# Nanobody side chains at the surface of a Variovorax PAAR domain

A surface of short strands and loops poses a mixed chemical problem: a binder must cover nonpolar side chains while accommodating nearby charges and exposed backbone groups. The target here is a PAAR domain-containing protein from an unclassified Variovorax, and the binder is a nanobody. All structures and effects described below come from a computational model and remain untested by experiment.

Target sequence: MHDLPPAERESQLSSGGSGLPVIRVGDKTTHGGFVIEGIDDFKIDGVPVSGVGHKVVCPRCFGVHQIAEGSARTVVHGIPIATESMKTTCGALLIASQKRFCLDPSTILTSRTGQAA

Starting nanobody: QVKLEESGGGLVQAGRSLRLSCAASEHLSSAVMLGWFRQAPGKERESVAVITTRFDSISYADSVKGRFTISRDNAKKTLYLQMNSLKPEDTAVYYCAALFLEPREYISWGQGTQVTVSS

A model of the two together, with the target as the first chain:
């Protein structure tokens, strides 16, 4: 499923409030930060979706951090997709700006943040 | 790399105000975050106030909330820290910092300006 074309990948997302909303570039955190990376060819409303390892800037922790958690079931290009309430590496929680497309985050994958790529 | 220079420090009575300035060699909007930090003798450097440049989201240390205000003037390439109701505990060297992502991630630090608050 995670290797489908971008348009078909959007059909894998639920609509209408089951699960938690998917995170995109520009989405904020509870520390006042925001997501600055995503998957350029997997978008919701023209905005790239974000997942484990994607960069987040954080004013409280002053630096560049990463999304630390993602869905085990929805993986695009090897990147587990993040939802609202998932953590960054500095402990902030992600806040989704769009509320229509959701995932069930019942199994969470955690990145090994700070590891050399 | 962008250079930063603080000014406006000095000796001031408790209860009074100071305004710190941080002049940058390039436009502040090229940074993703800007901030003020302080280091008192024998203590670790601590965050005082940070602002993001995209959304102007601000984070203050609990010890300065309601008393300190961070702001910036992009035309003057200057970051400010307005410090009201100063306390002796605010005595420290104050540093400005800017986080850049291009061409690579780096933090530029100023040299620091001394603030001394007397009783």
């Amino acid at each position: 499923m995670h290797d489908l074309p971008p348009a078909e990948r959007e059909s894998q997302l639920s609509s209408g409030g089951s699960g938690l909303p998917v995170i995109r570039v520009g989405d904020k955190t509870t520390h006042g930060g925001f997501v600055i990376e995503g998957i350029d060819d997997f978008k919701i409303d023209g905005v790239p979706v974000s997942g484990v390892g994607h960069k987040v800037v954080c004013p409280r922790c002053f630096g560049v951090h990463q999304i630390a958690e993602g869905s085990a079931r929805t993986v695009v290009h090897g990147i587990p997709i993040a939802t609202e309430s998932m953590k960054t590496t500095c402990g902030a929680l992600l806040i989704a700006s769009q509320k229509r497309f959701c995932l069930d985050p019942s199994t969470i994958l955690t990145s090994r943040t700070g590891q050399a790529a | 790399q962008v250079k930063l220079e603080e000014s406006g420090g000095g000796l001031v009575q408790a209860g009074r105000s100071l305004r710190l300035s941080c002049a940058a060699s390039e436009h502040l909007s090229s940074a993703v975050m800007l901030g003020w930090f302080r280091q008192a003798p024998g203590k670790e450097r601590e965050s005082v106030a940070v602002i993001t440049t995209r959304f102007d989201s601000i984070s203050y240390a609990d010890s300065v909330k309601g008393r300190f205000t961070i702001s910036r003037d992009n035309a003057k390439k200057t970051l400010y820290l307005q410090m009201n109701s100063l306390k002796p505990e605010d005595t420290a060297v104050y540093y400005c910092a800017a986080l850049f992502l291009e061409p690579r991630e780096y933090i530029s630090w100023g040299q620091g300006t001394q603030v001394t608050v007397s009783s």

Residues are numbered sequentially along each chain, not by an antibody scheme. Every mutation is in the binder, and each candidate is built from and compared with the running best.

## The binder's CDR1 and CDR2 loops

The first candidate changes alanine 31 to valine, leucine 34 to methionine and phenylalanine 55 to tyrosine, and predicted affinity rises. Neither CDR1 replacement makes steady contact with the target. In CDR2, Tyr55 keeps the packing against target Lys28 and Phe34 and adds a hydrogen bond to the Gly26 backbone. That bond may help, though no mutation is isolated here. All three carry forward.

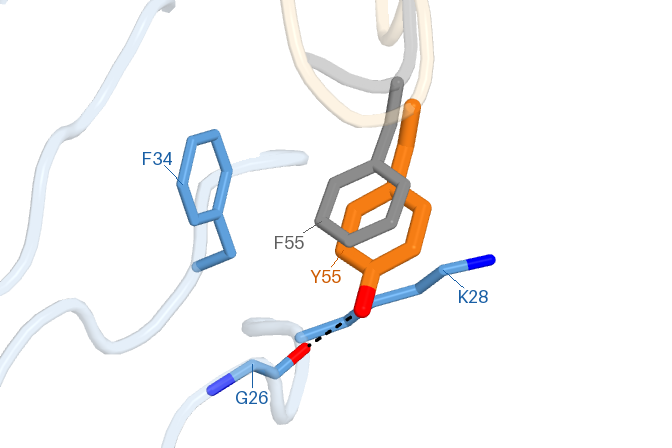
Phenylalanine 55 to tyrosine, with the old side chain in gray, the new one in orange and target Gly26, Lys28 and Phe34 in blue. The close-ups each come from a single predicted structure, whose polar contacts are dashed; the text counts only contacts that most of the models share.

The variant changing arginine 54 to leucine, tyrosine 55 to phenylalanine and glutamate 105 to valine is predicted to bind far worse. Leu54 still meets target Phe34, but Phe55 retains only Lys28. In CDR3, Val105 touches target Val64 but cannot form glutamate's salt bridge with Lys55. The lost polar interactions may share the blame.

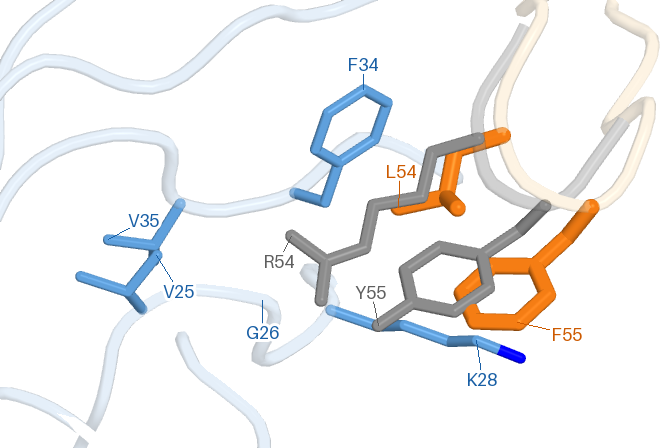
Tyrosine 55 to phenylalanine and arginine 54 to leucine, near target Gly26, Lys28 and Phe34.

Given methionine 33 to alanine, the candidate is expected to fall far short of the running best. Methionine lies across target Val57, Cys58, Pro59, Phe62 and Gly63, whereas alanine only grazes Val57. The pose shifts and CDR2 loses contacts, suggesting that the long side chain helps seat the whole binder.

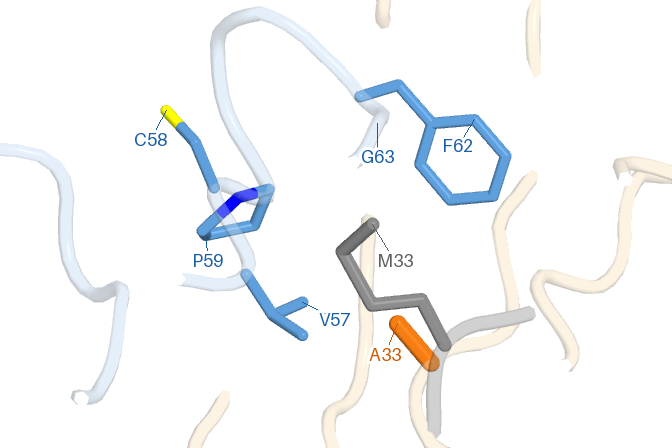
Methionine 33 to alanine, beside target Val57, Pro59 and Phe62.

For methionine 33 to serine with arginine 54 to proline, the model predicts much looser binding. Ser33 reaches only target Pro59 and Phe62, Pro54 leaves Phe34, and the pose again shifts. A short residue at 33 probably underfills the site, and proline may also constrain CDR2.

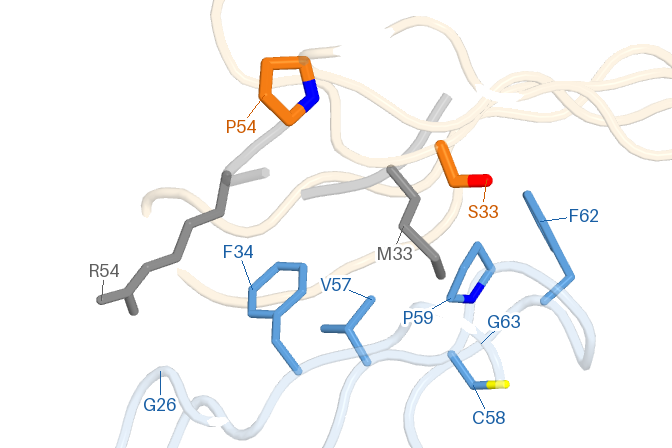
Methionine 33 to serine and arginine 54 to proline, with target Phe34, Val57, Pro59 and Phe62.

When arginine 54 changes to methionine alone, the predicted interaction benefits. Both side chains rest on target Phe34, so the gain may come from offering a flexible chain there without a positive charge. This candidate becomes the running best.

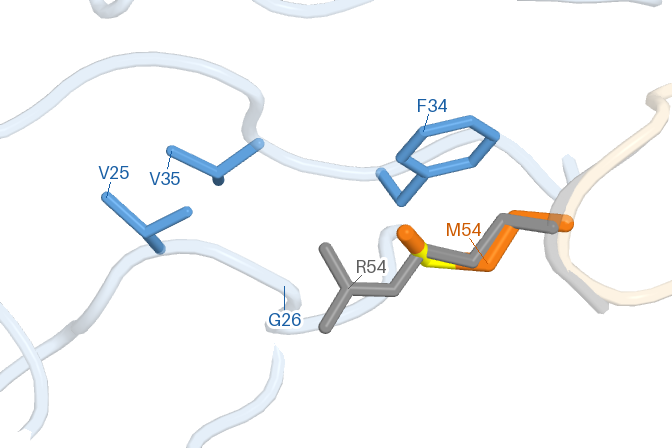
Arginine 54 to methionine, near target Gly26, Phe34 and Val35.

## CDR2 and CDR3 across the target face

With tyrosine 55 to arginine and leucine 101 to serine, computed binding comes out far weaker. Tyr55 had engaged target Gly26, Lys28 and Phe34, and Leu101 had touched Ile36. The model finds no reliable pose for the variant, so any explanation, such as repulsion between binder Arg55 and target Lys28, is speculative.

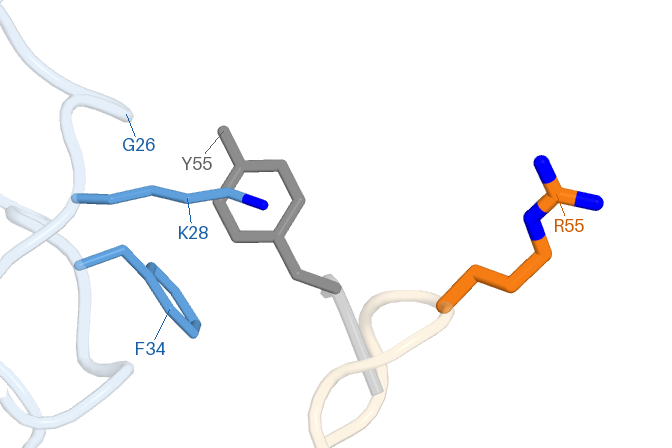
Tyrosine 55 to arginine, with target Gly26, Lys28 and Phe34.

With tyrosine 55 to phenylalanine introduced alone, predicted affinity falls. The ring touches target Gly26 but loses the hydrogen bond and the packing on Lys28 and Phe34. In this background, the hydroxyl appears to help position the ring.

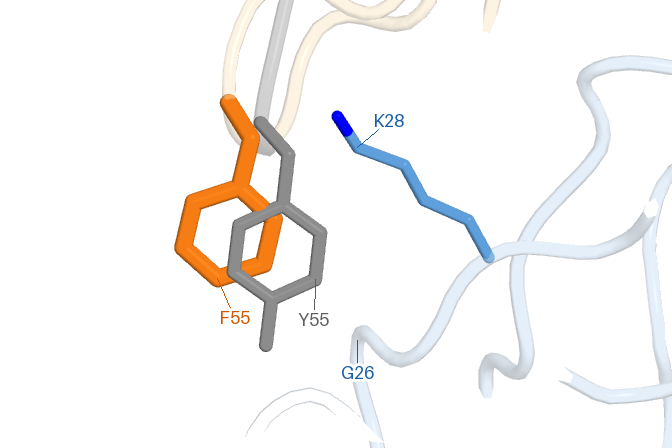
Tyrosine 55 to phenylalanine near target Gly26 and Lys28, with the old binder laid onto the new pose.

The variant changing serine 59 to arginine and leucine 99 to tyrosine is predicted to bind about as well as the running best. Tyr99 covers target Phe62, Gly63 and Val64 as leucine does, suggesting room for a larger side chain. Arg59 keeps contact with target Arg60 but not Pro59, and the bond from Tyr55 to target Gly26 disappears. Neither mutation is retained.

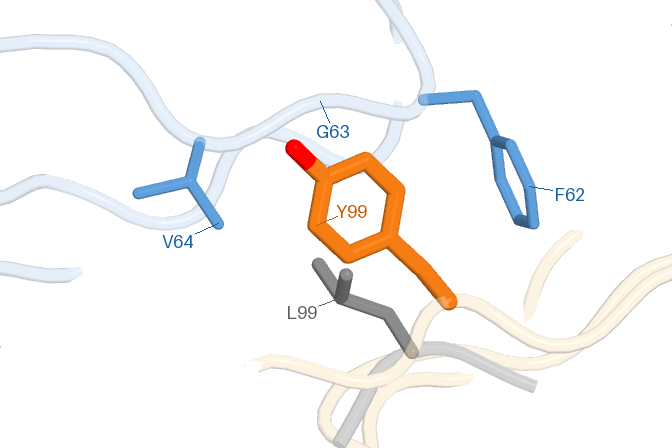
Leucine 99 to tyrosine, against target Phe62, Gly63 and Val64.

Given serine 57 to asparagine, the candidate is expected to trail the running best by a wide margin. Both residues hydrogen-bond to the backbone of target Gly32, but only serine also packs against it. The larger amide may fit poorly so near the backbone, though this small contact change hardly explains so large a loss.

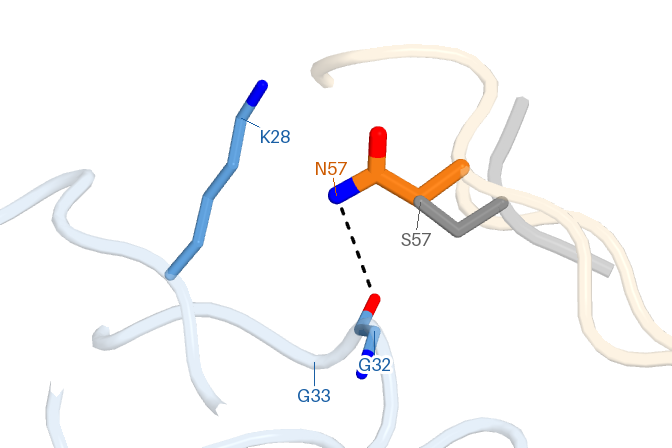
Serine 57 to asparagine, near target Lys28, Gly32 and Gly33.

For valine 50 to threonine with leucine 99 to serine, the model predicts looser binding. Thr50 preserves the packing on target Pro59 and Phe62 and gains a hydrogen bond to the Pro59 backbone. Ser99 keeps only Phe62, and Tyr55 loses its bond to target Gly26. The new bond apparently cannot offset these losses.

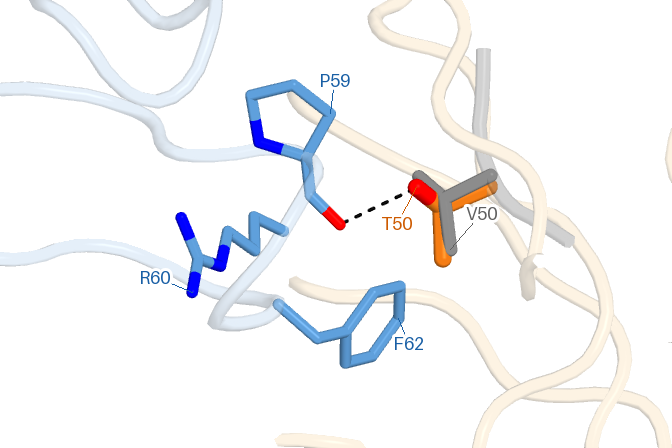
Valine 50 to threonine, beside target Pro59, Arg60 and Phe62.

When methionine 33 changes to glutamine and tyrosine 55 to phenylalanine, the predicted interaction is essentially unaffected. Gln33 retains target Val57 and Phe62, while Phe55 settles against Gly26, Phe34 and Ile36. Binder Ser47, in the framework, gains a hydrogen bond to the target's Pro59 backbone. Since Phe55 alone is unfavorable, glutamine seems to compensate, and its tolerance suggests that length matters at 33. The running best stands.

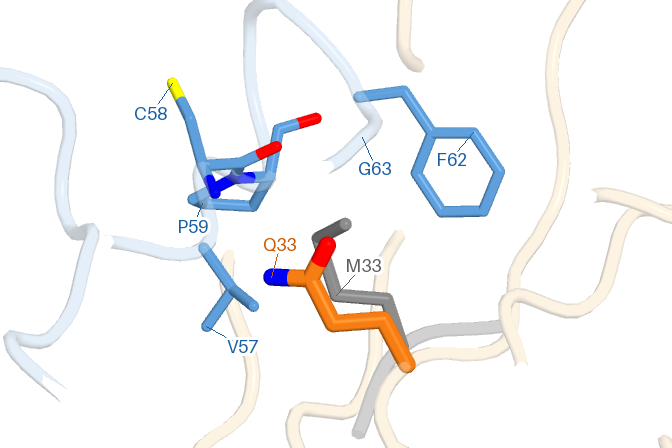
Methionine 33 to glutamine, beside target Val57, Pro59 and Phe62.

With leucine 99 to serine and glutamate 105 to glutamine, computed binding comes out far weaker. Ser99 again gives up target Gly63 and Val64. Gln105 hydrogen-bonds to the Val64 backbone but loses the salt bridge with target Lys55, and CDR2 contacts also slip. Losing nonpolar coverage and a charge pair together is a plausible cause.

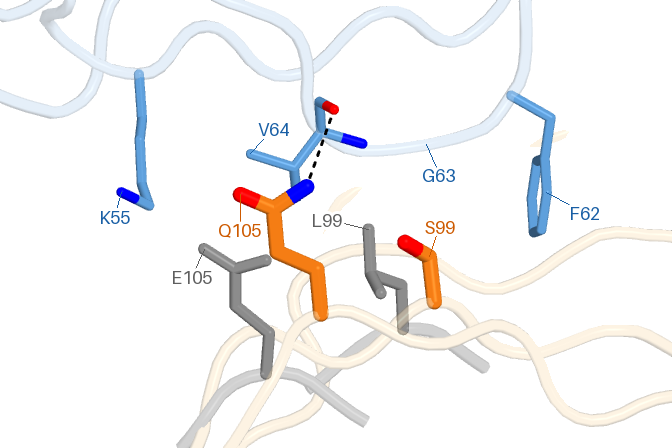
Leucine 99 to serine and glutamate 105 to glutamine, near target Lys55, Phe62 and Val64.

With serine 59 to tyrosine, alanine 97 to proline and glutamate 105 to aspartate introduced, predicted affinity falls. Tyr59 still meets target Pro59 and Arg60, and Pro97 still meets Phe62. Asp105 keeps the charge but loses the bridge to target Lys55, probably because it is shorter. Its share of the decline is uncertain.

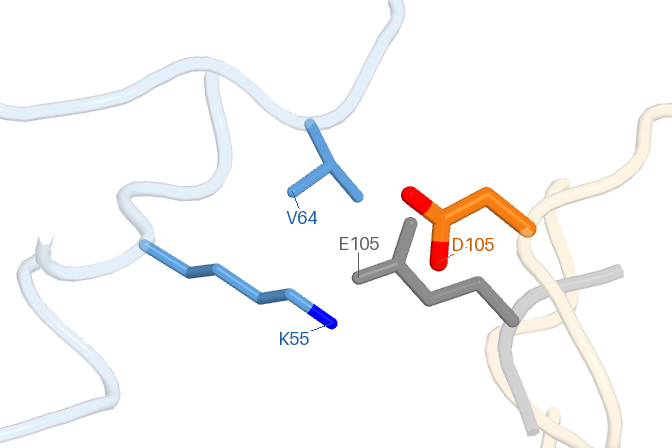
Glutamate 105 to aspartate, with target Lys55 and Val64.

The serine 59 to glycine variant is predicted to bind far worse. Serine rests against target Pro59 and Arg60, whereas glycine makes no lasting contact. Added backbone flexibility may compound the lost packing.

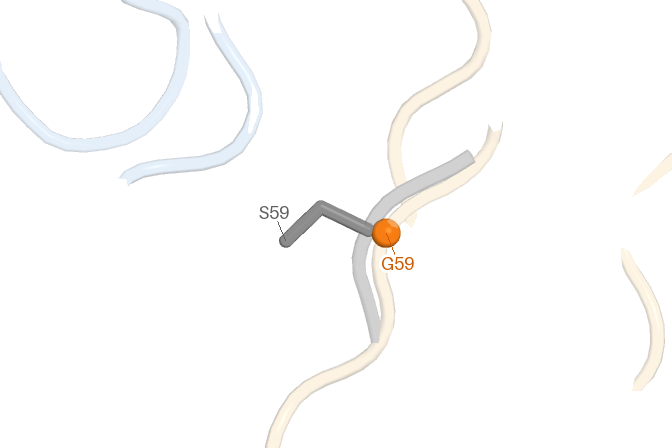
Serine 59 to glycine, with the old binder laid onto the new pose and no target residue near enough to draw.

Given threonine 52 to proline and leucine 99 to alanine, the candidate is expected to fall well below the running best. Pro52 keeps target Phe34 but loses Pro59, and Ala99 reaches only Phe62. Tyr55 also loses its hold on target Gly26 and Lys28. Reduced coverage in both loops probably contributes.

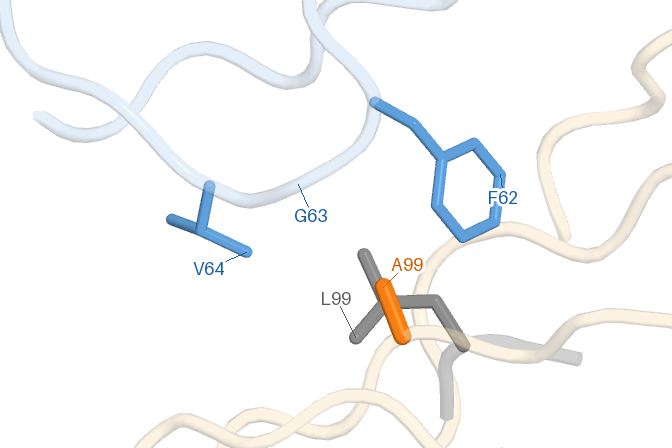
Leucine 99 to alanine, near target Phe62, Gly63 and Val64.

## CDR2 around target Phe34 and Pro59

For threonine 52 to isoleucine with tyrosine 55 to phenylalanine, the model predicts tighter binding. Ile52 contacts target Phe34 and Pro59 as threonine does, but with a wholly nonpolar side chain. Phe55 trades the hydrogen bond and target Lys28 for packing on Gly26, Phe34 and Ile36, and binder Ser47 bonds to the target's Pro59 backbone. Because Phe55 alone lowers predicted affinity, isoleucine appears to make the difference. Both mutations carry forward.

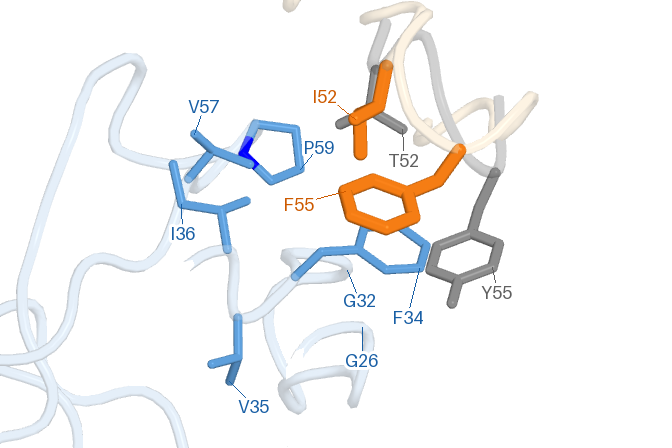
Threonine 52 to isoleucine and tyrosine 55 to phenylalanine, with target Gly26, Phe34, Ile36 and Pro59.

When phenylalanine 55 changes to tyrosine and serine 59 to arginine, the predicted interaction suffers. Tyr55 now hydrogen-bonds to the backbone of target Val35 and loses Ile36. Arg59 bonds to the backbone of target His31 but brings a positive charge close to Arg60. Repulsion and lost packing may outweigh the new bonds.

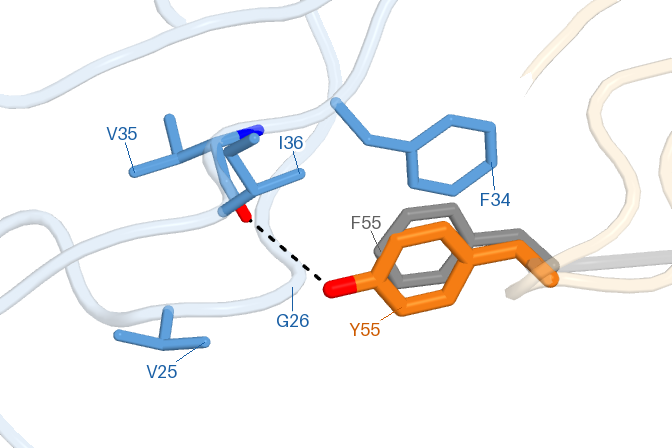
Phenylalanine 55 to tyrosine, near target Gly26, Phe34, Val35 and Ile36.

With threonine 53 to aspartate and aspartate 56 to serine, computed binding comes out stronger, and both mutations are kept. Neither position touches the target steadily before or after, so contacts do not explain the gain. Moving the negative charge along CDR2 might alter the loop's preferred shape.

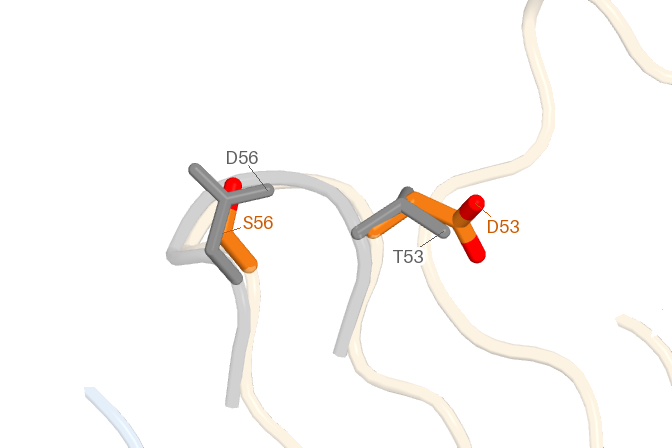
Threonine 53 to aspartate and aspartate 56 to serine, with no target residue near enough to draw.

## What the target favors

This last candidate is the best overall, with a confidently modelled interface and far stronger predicted binding than the starting nanobody. It differs from the start by Val31, Met34, Ile52, Asp53, Met54 and Ser56.

Final nanobody: QVKLEESGGGLVQAGRSLRLSCAASEHLSSVVMMGWFRQAPGKERESVAVIIDMFSSISYADSVKGRFTISRDNAKKTLYLQMNSLKPEDTAVYYCAALFLEPREYISWGQGTQVTVSS

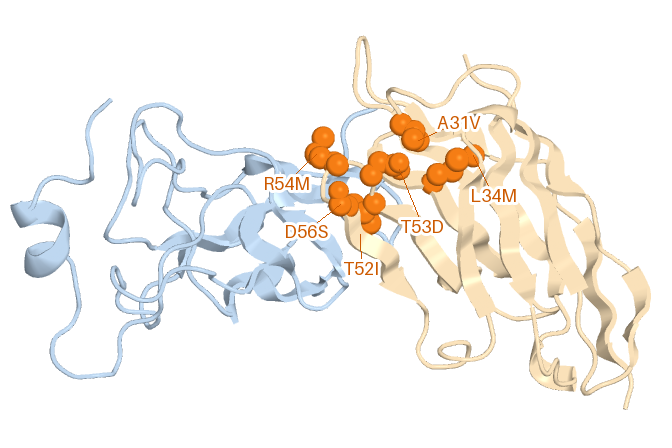
The final complex, with the target in pale blue, the binder in pale orange and side chains that differ from the start as orange spheres.

The predictions favor broad nonpolar coverage of two target patches. Around target Pro59 and Phe62, the binder does best with a long side chain at 33 and a bulky one at 99, supported by Phe37, Val50, Ala97 and Ile107. Around target Phe34 and Ile36, the favored binder residues are isoleucine at 52, methionine at 54 and an aromatic ring at 55. The choice of ring depends on its neighbors: tyrosine fares better with Thr52 and Met33, while the best design pairs phenylalanine with Ile52.

Among polar binder positions, the predictions favor keeping serine at 57 and 59. They also favor glutamate at 105, although the final model shows it against target Val64 without the earlier salt bridge. They argue against small residues at 33 or 99, asparagine at 57 and glycine at 59. Every candidate that introduces proline also fares worse, though always alongside other mutations. An added hydrogen bond is not enough to expect tighter binding when packing is lost to obtain it.